Student: How does a nanobody grip a site that mixes exposed hydrophobic side chains with charged and polar ones, mostly on helices? The target is dephospho-CoA kinase from Liquorilactobacillus.

Its sequence is: MTYILGLTGGIASGKSTVAKIFADNGAKVIDADQVARQVVQVGTVGIKKIQQTFGGQILAADGQIDRKRLGQIVFSDPLALKKLTAITGPLIREELHRQLANLQHQQAKLVILMIPLLFEAGYQKWCNETMSVTLAPKKQLQRLQQRDQLSLVEAQARINAQMSAEKRNQLANYVISNDDGVGALEKQVIKWLQERNLR

The starting nanobody is: EVQLVESGGGLVQPGRSLTLSCAASGFDFRSNNMTWYRQAPGKQRELVAFIDDRGSGYADSVKGRFTISRDNAKNSIYLQMNSLRPEDTALYYCAAPQAREMSESGIYYYWGQGTQVTVSS

A model of the two together, with the target as the first chain:
């Protein structure tokens, strides 16, 4: 029986680092951001539907979606965003389900379902357990400011656009801290695996 | 359906005050941050202020002059703008975060239609 861990956390908290540590210890990882890109690549039903809805001007020279241009359209127009979400939401959900079912059929021992908006999108229902990656507020701000070249108020506004860390940690079954660097994260992951006999 | 309706804009003289309001519906107002943005002619939209359960924040250009506040019973936020300057002239937008994006870098917002503030002699 495949154990499914939903992995989430706030912006700039270190989710990808935790997922990599799990993968290095034998887990299979499904990255929802990567799936979201896959369902709208050249040759997919997704890109065809998006082109039909928004016109050819949202395509880059290589035929892929110009994410910056499409982002500008939906940033200011709730109806445009609703149209985009109506196309992409079902495709992402179907592909996540298909990849998960395939790994279950292969009898994978542990699957990490990495979804930044795990609780907001209701994907906790697919998981045996959920894990939140947390980082002290000051460190999270500093990492986000450096990563995205944002002022303090802009970085704080982006963090606050997501579910609070307190609420996310209350919803999650397990909280893993990134306050002490990658070595401490590795120890926490190995401890979690040992407690569940998933090594 | 998410709706954000701004009001309270107008023409005012420099040094005067104005209060903007934004009425929100169609989402869990208490659980979400709320934001004021503004866009001057020929400029990009810029963050003015935000508010959530943890507090509020302001752009440096308005700190000390503007105050954001929240009334959960009315599902509304307000922007009190004191000591207005000609450079505060802009279309002011209320915004709420969109929770449906899967990527942490793809946070989208619901936007109102905006309310015009013009500060001139």
């Amino acid at each position: 029986m495949t154990y499914i861990l939903g992995l989430t956390g706030g912006i700039a908290s270190g989710k990808s680092t935790v997922a990599k540590i799990f993968a290095d210890n034998g887990a299979k990882v499904i990255d929802a951001d990567q799936v979201a890109r896959q369902v709208v690549q050249v040759g997919t039903v997704g890109i065809k539907k998006i082109q039909q809805t928004f016109g050819g001007q949202i395509l880059a020279a290589d035929g892929q979606i110009d994410r910056k241009r499409l982002g500008q359209i939906v940033f200011s127009d709730p109806l445009a965003l609703k149209k985009l979400t109506a196309i992409t939401g079902p495709l992402i959900r179907e592909e996540l389900h298909r990849q998960l079912a395939n790994l279950q059929h292969q009898q994978a021992k542990l699957v990490i379902l990495m979804i930044p908006l795990l609780f907001e999108a209701g994907y906790q229902k697919w998981c045996n357990e959920t894990m939140s990656v947390t980082l002290a507020p000051k460190k999270q701000l500093q990492r986000l400011q450096q990563r995205d070249q944002l002022s303090l108020v802009e970085a704080q506004a982006r963090i606050n656009a997501q579910m609070s860390a307190e609420k996310r940690n209350q919803l999650a079954n397990y909280v893993i801290s990134n306050d002490d660097g990658v070595g401490a994260l590795e120890k926490q992951v190995i401890k979690w695996l040992q407690e569940r006999n998933l090594r | 359906e998410v709706q954000l309706v701004e009001s309270g804009g107008g023409l005012v003289q420099p040094g005067r005050s104005l209060t903007l309001s934004c009425a929100a519906s169609g989402f869990d107002f208490r659980s979400n941050n709320m934001t004021w943005y503004r866009q001057a002619p020929g400029k990009q939209r810029e963050l003015v202020a935000f508010i959530d359960d943890r507090g509020s924040g302001y752009a440096d250009s308005v700190k000390g002059r503007f105050t954001i506040s929240r009334d959960n019973a009315k599902n509304s936020i307000y922007l009190q703008m004191n000591s207005l300057r000609p450079e505060d002239t802009a279309l002011y937008y209320c915004a709420a975060p969109q929770a449906r994006e899967m990527s942490e870098s793809g946070i989208y917002y619901y936007w109102g239609q905006g309310t015009q503030v013009t500060v001139s002699s």

Tutor: It has to cover nonpolar surface while leaving polar groups with partners or access to water. All structures and binding effects here are computed rather than measured, so they may be mistaken. Numbering runs sequentially along each chain, without an antibody scheme, and each mutant is compared with the incumbent, the best design so far.

Student: What does Asn33Val do in the binder's CDR1?

Tutor: It is predicted to bind more tightly and becomes the incumbent. Asparagine hydrogen-bonds to the backbone of target Ala157 and Asn160, whereas valine simply rests against Asn160. Perhaps those bonds do little to repay the cost of stripping water from an amide. Binder Met102 also loses its packing, so the contacts do not fully explain the gain.

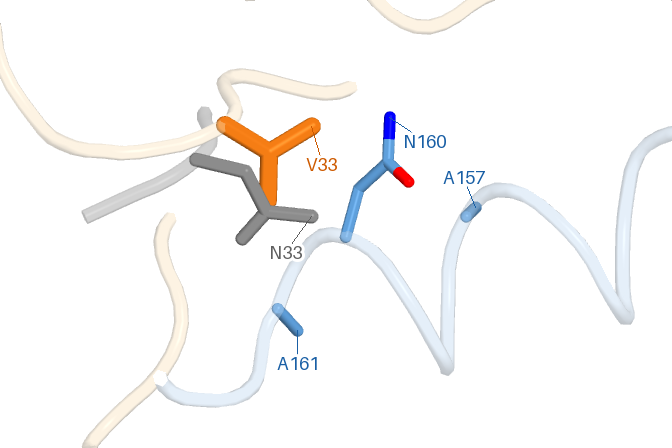
Asn33Val is shown with the old side chain gray, the new one orange, and target Ala157, Asn160 and Ala161 blue. Dashes in these pictures mark polar contacts in a single prediction; the description keeps to bonds found in a majority of the models.

Student: What about Val33Ile/Gln98Trp/Glu104Gln, which reaches into CDR3?

Tutor: Affinity is expected to stay about the same, so the incumbent remains. Ile33 adds contact with target Ala157 and Ala161, and Trp98 leans on target Leu81, which glutamine only grazes. Gln104 gives up salt bridges to target Lys15 and Arg147, but removes a negative charge near target Asp33 and lies against that residue and Pro116. Gains and losses may cancel.

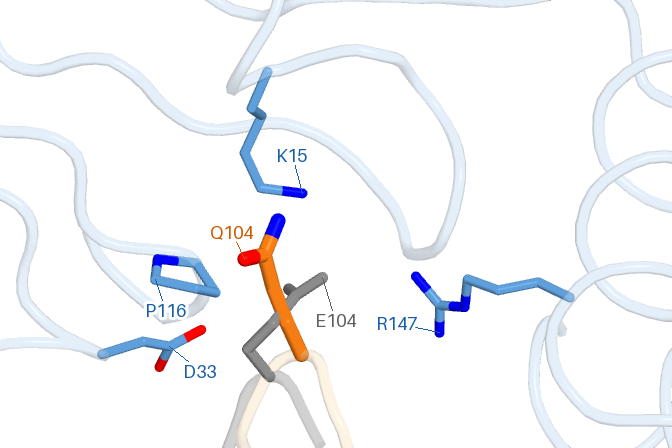
Glu104Gln is shown among target Lys15, Asp33, Pro116 and Arg147.

Student: How does Asp52Glu/Gly57Ser/Pro97Ser fare?

Tutor: It is predicted to destabilize the complex greatly. In the incumbent's CDR2, Asp52 hydrogen-bonds to target Asn160 and Gly57 brushes target Val153, while Pro97 in CDR3 sits against target Ala161. The mutant cannot be placed reliably, so its contacts are unknown and no single replacement can take the blame.

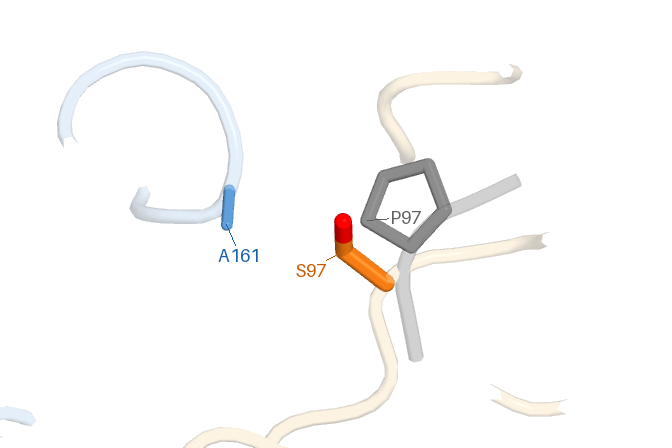
Pro97Ser is shown beside target Ala161.

Student: And Glu104Asp alone, with the same charge on a shorter side chain?

Tutor: That leaves predicted binding essentially unchanged, and it is not kept. The carboxylate trades target Lys15 and Arg147 for a salt bridge with Arg67, so one ionic pairing may substitute for another. Elsewhere, binder Met102 gains target Ile92, while binder Tyr108 loses target Val74.

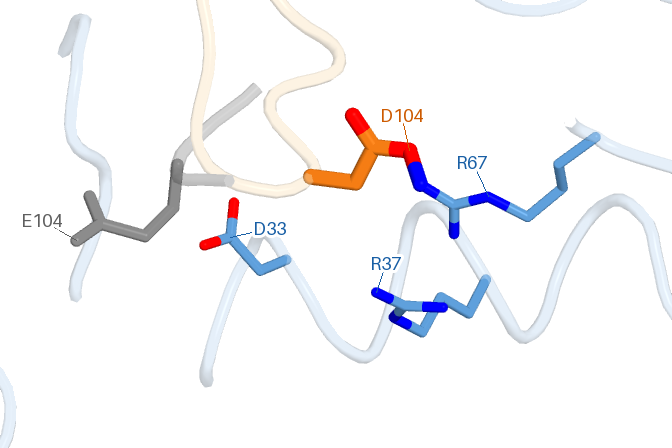
Glu104Asp is shown near target Asp33, Arg37 and Arg67, with the old binder laid onto the new pose.

Student: What happens with Gln98Arg in CDR3?

Tutor: The complex is predicted to be about as stable as before, and Gln98 stays. Arginine only skims target Leu81 and Thr85, much as glutamine skims Leu81, and its charge finds no partner. Binder Met102 picks up target Ala32, Ile92 and Tyr123 without an evident net benefit.

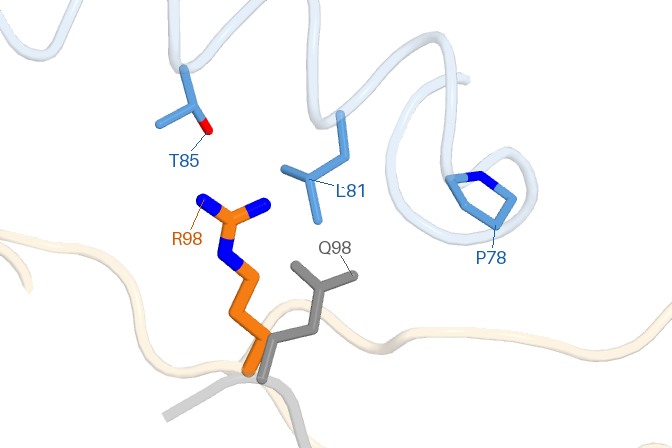
Gln98Arg is shown with target Pro78, Leu81 and Thr85.

Student: Phe50Trp enlarges a ring in CDR2. What follows?

Tutor: It is expected to reduce affinity sharply. Phenylalanine covers Val153, Gln156 and Ala157 on a target helix. Tryptophan keeps the latter two and reaches Asn160, but loses Val153. The larger ring may fit this surface poorly, exchanging a nonpolar neighbour for a polar one. Extra packing by binder Met102 does not make up for it.

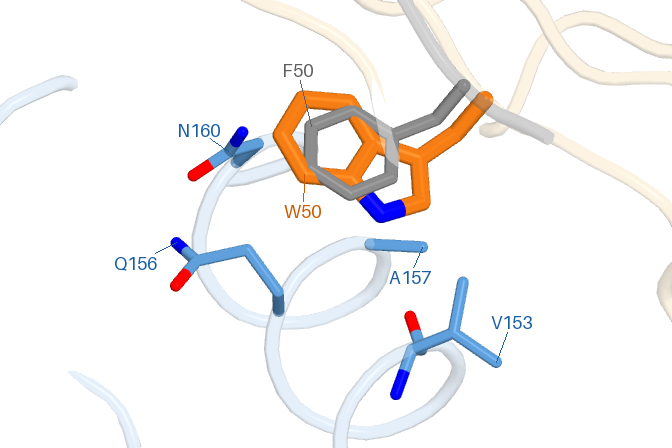
Phe50Trp is shown against target Val153, Gln156, Ala157 and Asn160.

Student: What of Pro97Glu/Gln98Met/Met102Val, all in CDR3?

Tutor: This mutant is predicted to bind far more weakly. In the incumbent, Pro97 meets target Ala161, Gln98 hardly reaches target Leu81, and Met102 has no steady partner. A charge beside Ala161 could be costly, but that is a guess, since the replacements come together and the mutant's position on the target is uncertain.

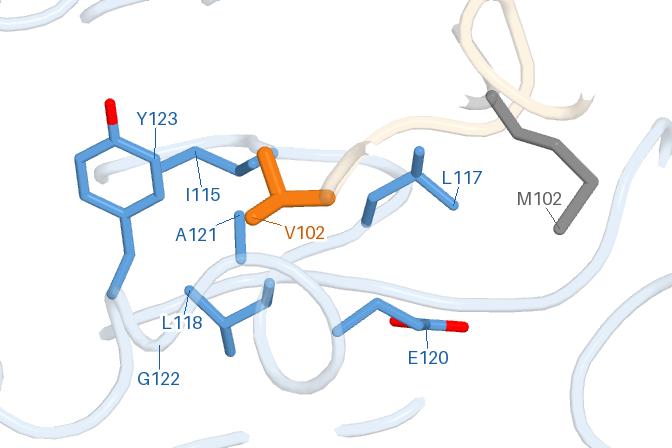
Met102Val is laid onto the earlier design's pose, near target Ile115, Leu117, Ala121 and Tyr123.

Student: And Tyr108Glu, further along that loop?

Tutor: It is predicted to destabilize the complex, so tyrosine stays. The ring lies against target Val74 and Leu81, whereas glutamate retains only a glancing contact with Leu81. A carboxylate is probably a poor cover for this hydrophobic patch.

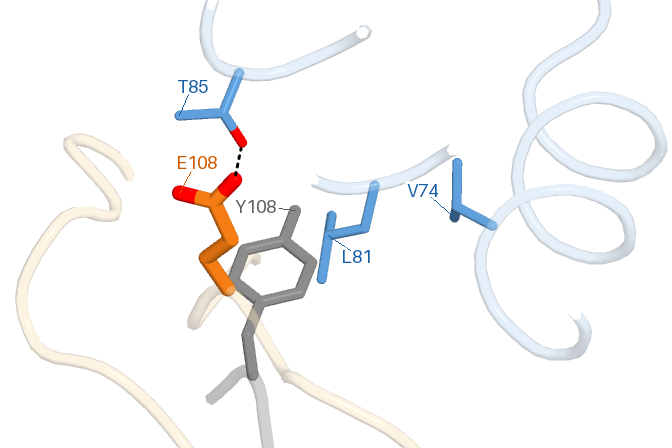
Tyr108Glu is shown beside target Val74, Leu81 and Thr85.

Student: What is the effect of Arg54Leu in CDR2?

Tutor: It is expected to reduce affinity greatly. Arginine makes only faint contact with target Asn160 and Ser164, and the leucine mutant has no dependable bound arrangement. Those polar neighbours may suit arginine better, but such light contacts do not explain so large a loss.

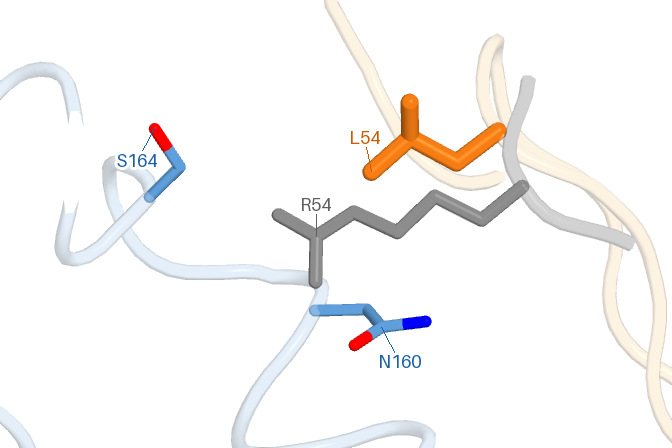
Arg54Leu is shown near target Asn160 and Ser164.

Student: How about Phe50Leu/Ile107Trp/Tyr108Arg?

Tutor: The combination is predicted to bind much more weakly. It alters several packing sites at once: Phe50 on target Val153, Gln156 and Ala157, Ile107 on target Arg158 and Ala161, and Tyr108 on target Val74 and Leu81. With no trustworthy model of the new interface, the effects of size and charge cannot be separated.

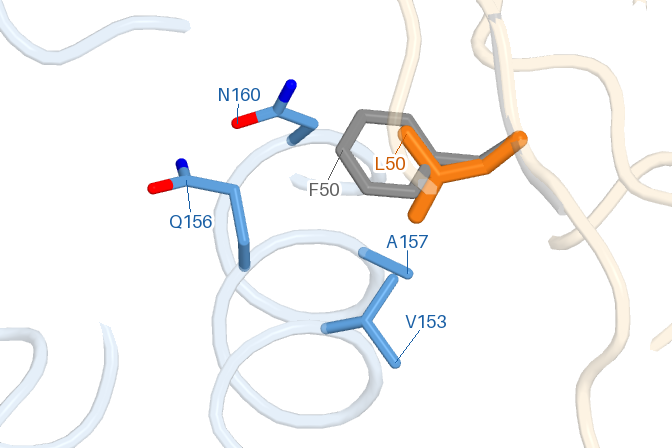
Phe50Leu is laid onto the earlier design's pose, beside target Val153, Gln156, Ala157 and Asn160.

Student: What does Pro97Leu do by itself?

Tutor: It is predicted to stabilize the complex, and Leu97 joins Val33 in the incumbent. Leucine keeps proline's contact with target Ala161 and extends to Ala157. These small alanines plausibly leave room for a larger nonpolar side chain. Removing proline may also let the loop settle differently, as binder Ala99 now meets target Leu117 and binder Met102 meets target Ile92.

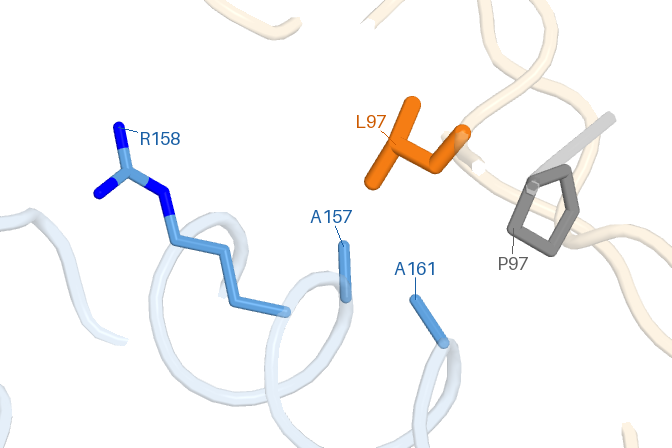
Pro97Leu is shown against target Ala157, Arg158 and Ala161.

Student: On that incumbent, what about Ile107Phe in CDR3?

Tutor: No clear change in affinity is expected, so it is not carried forward. Isoleucine touches target Arg158, and phenylalanine adds Ile11, Ala161 and Gln162. Meanwhile, binder Tyr37 loses a hydrogen bond to target Glu154, which may offset the broader contact.

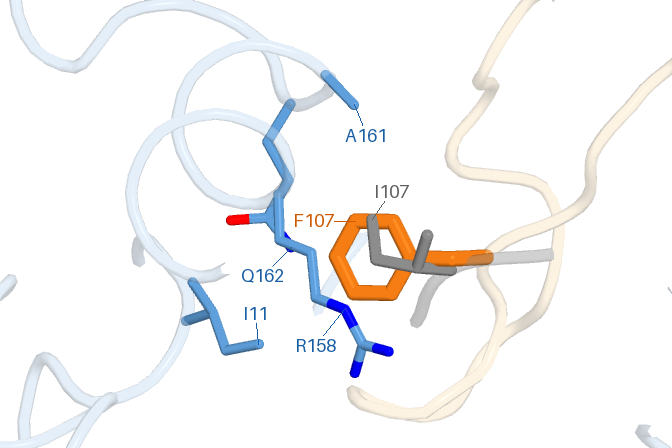
Ile107Phe is shown among target Ile11, Arg158, Ala161 and Gln162.

Student: And Met102Phe in the same loop?

Tutor: It is predicted to bind about as tightly as the incumbent, which stays. Methionine contacts target Ile92, while the ring also reaches target Ala32, Ile115 and Tyr123. This largely nonpolar pocket seems to accept an aromatic group, though the contacts do not show why it brings no advantage.

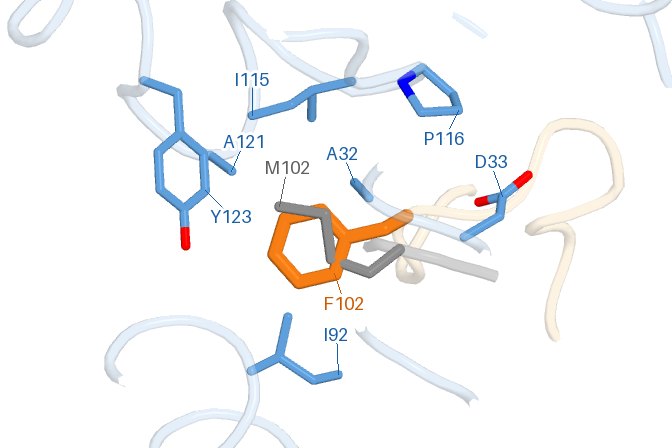
Met102Phe is shown with target residues including Ala32, Ile92, Ile115 and Tyr123.

Student: Tyr110Phe removes a hydroxyl at the end of CDR3. What happens?

Tutor: Predicted stability is about level, and Tyr110 is retained. The ring keeps target Pro78 but loses Leu81. Elsewhere, binder Glu104 regains salt bridges to target Lys15 and Arg147, binder Tyr109 hydrogen-bonds to target Glu154, and binder Leu97 loses target Ala161. The contacts appear to be redistributed with little net effect.

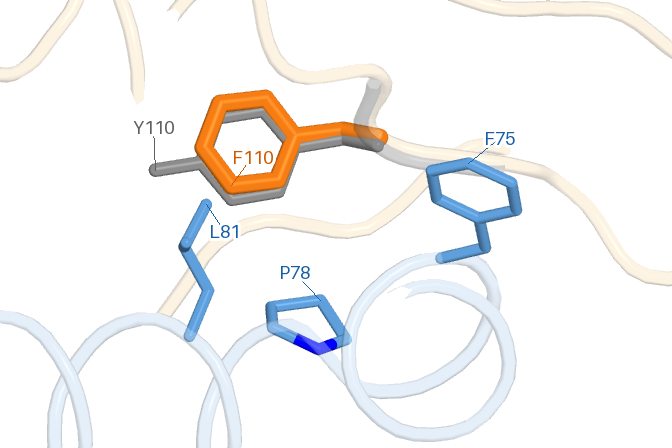
Tyr110Phe is shown near target Phe75, Pro78 and Leu81.

Student: What comes of Met102Tyr/Glu104Asp/Ile107Phe?

Tutor: It is expected to enhance affinity greatly, and all three replacements enter the incumbent. Where methionine meets only target Ile92, Tyr102 also nestles against Ala32, Leu96 and Tyr123. It hydrogen-bonds to target Tyr123 and pairs its backbone with that of target Asp33.

Glu104 pairs with target Arg37 in the preceding incumbent. Asp104 instead forms a salt bridge with target Lys15, makes a backbone hydrogen bond with Arg147, and touches Ile11 and Pro116. Phe107 keeps target Arg158 and adds Ile11 and Ala161, while binder framework residues Arg45 and Tyr93 gain target Phe75.

Glu104Asp and Ile107Phe each change little alone, which makes it tempting to credit tyrosine. But Met102Tyr never appears alone, and the replacements may depend on one another.

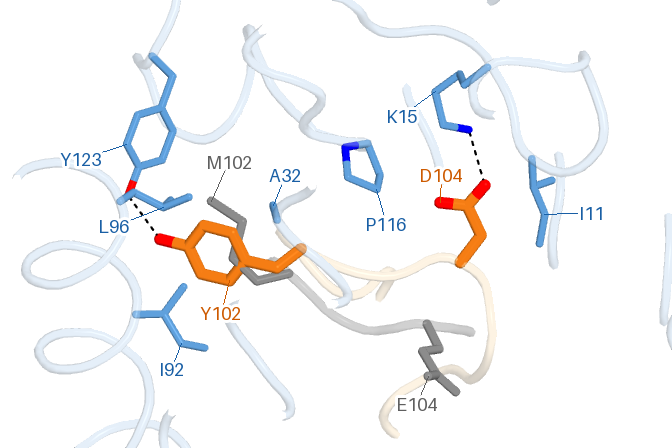
Met102Tyr/Glu104Asp is shown with target Ile11, Lys15, Ala32, Ile92, Leu96, Pro116 and Tyr123.

Student: How does Phe50Ser/Glu101Phe/Phe107Asp compare?

Tutor: It is predicted to destabilize the complex severely and is set aside. The incumbent's Glu101 lies against target Leu117 and Ala121, with a backbone hydrogen bond to Leu117. The other replacements remove the rings covering target Val153 and Ala157 on one side and Ile11 and Ala161 on the other. Lost nonpolar cover is a plausible cause, but the new geometry is too uncertain to tell.

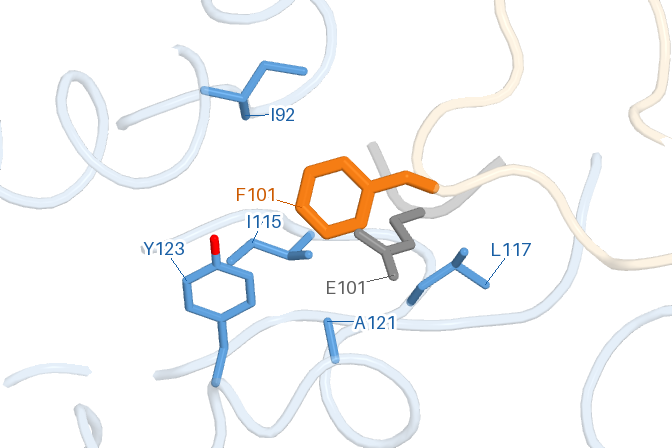
Glu101Phe is shown near target Ile92, Ile115, Leu117, Ala121 and Tyr123.

Student: Which design is best overall?

Tutor: The one carrying Asn33Val/Pro97Leu/Met102Tyr/Glu104Asp/Ile107Phe. It is predicted to bind far more tightly than the start, and its interface is modelled with confidence.

Its sequence is: EVQLVESGGGLVQPGRSLTLSCAASGFDFRSNVMTWYRQAPGKQRELVAFIDDRGSGYADSVKGRFTISRDNAKNSIYLQMNSLRPEDTALYYCAALQAREYSDSGFYYYWGQGTQVTVSS

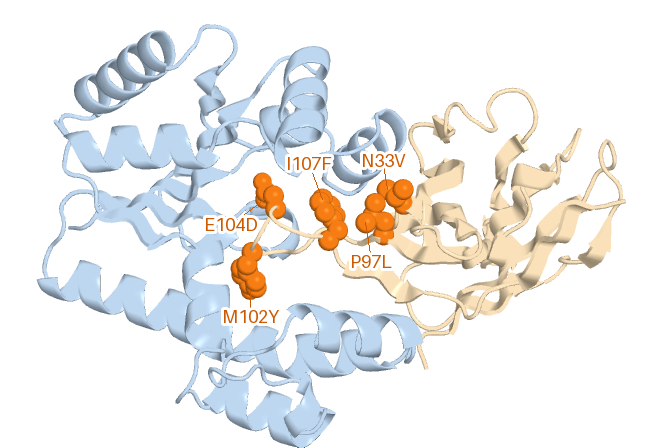
The whole final complex has the target pale blue, the binder pale orange, and side chains that differ from the start as orange spheres.

Student: So what does this target want from a binder?

Tutor: The predictions favor well-fitted nonpolar side chains along the target helix from Val153 to Ala161, supplied by binder Val33, Phe50, Leu97 and Phe107. Beside them they favor polar partners, with binder Asp52 hydrogen-bonding to target Asn160 and binder Arg54 to the nearby target backbone.

In CDR3, they favor a hydrogen-bonding aromatic at 102 near target Ile92 and Tyr123, a short acid at 104 near target Lys15, and phenylalanine at 107, though only as a set. Binder Tyr108, Tyr110 and Trp111 give aromatic cover to the target patch around Phe75 and Leu81, while binder position 98 seems tolerant.

They disfavor tryptophan at binder position 50, leucine at 54 and glutamate at 108. Shrinking Phe50 or placing a charge at 97 or 107 also looks risky, although that evidence comes only from combined replacements.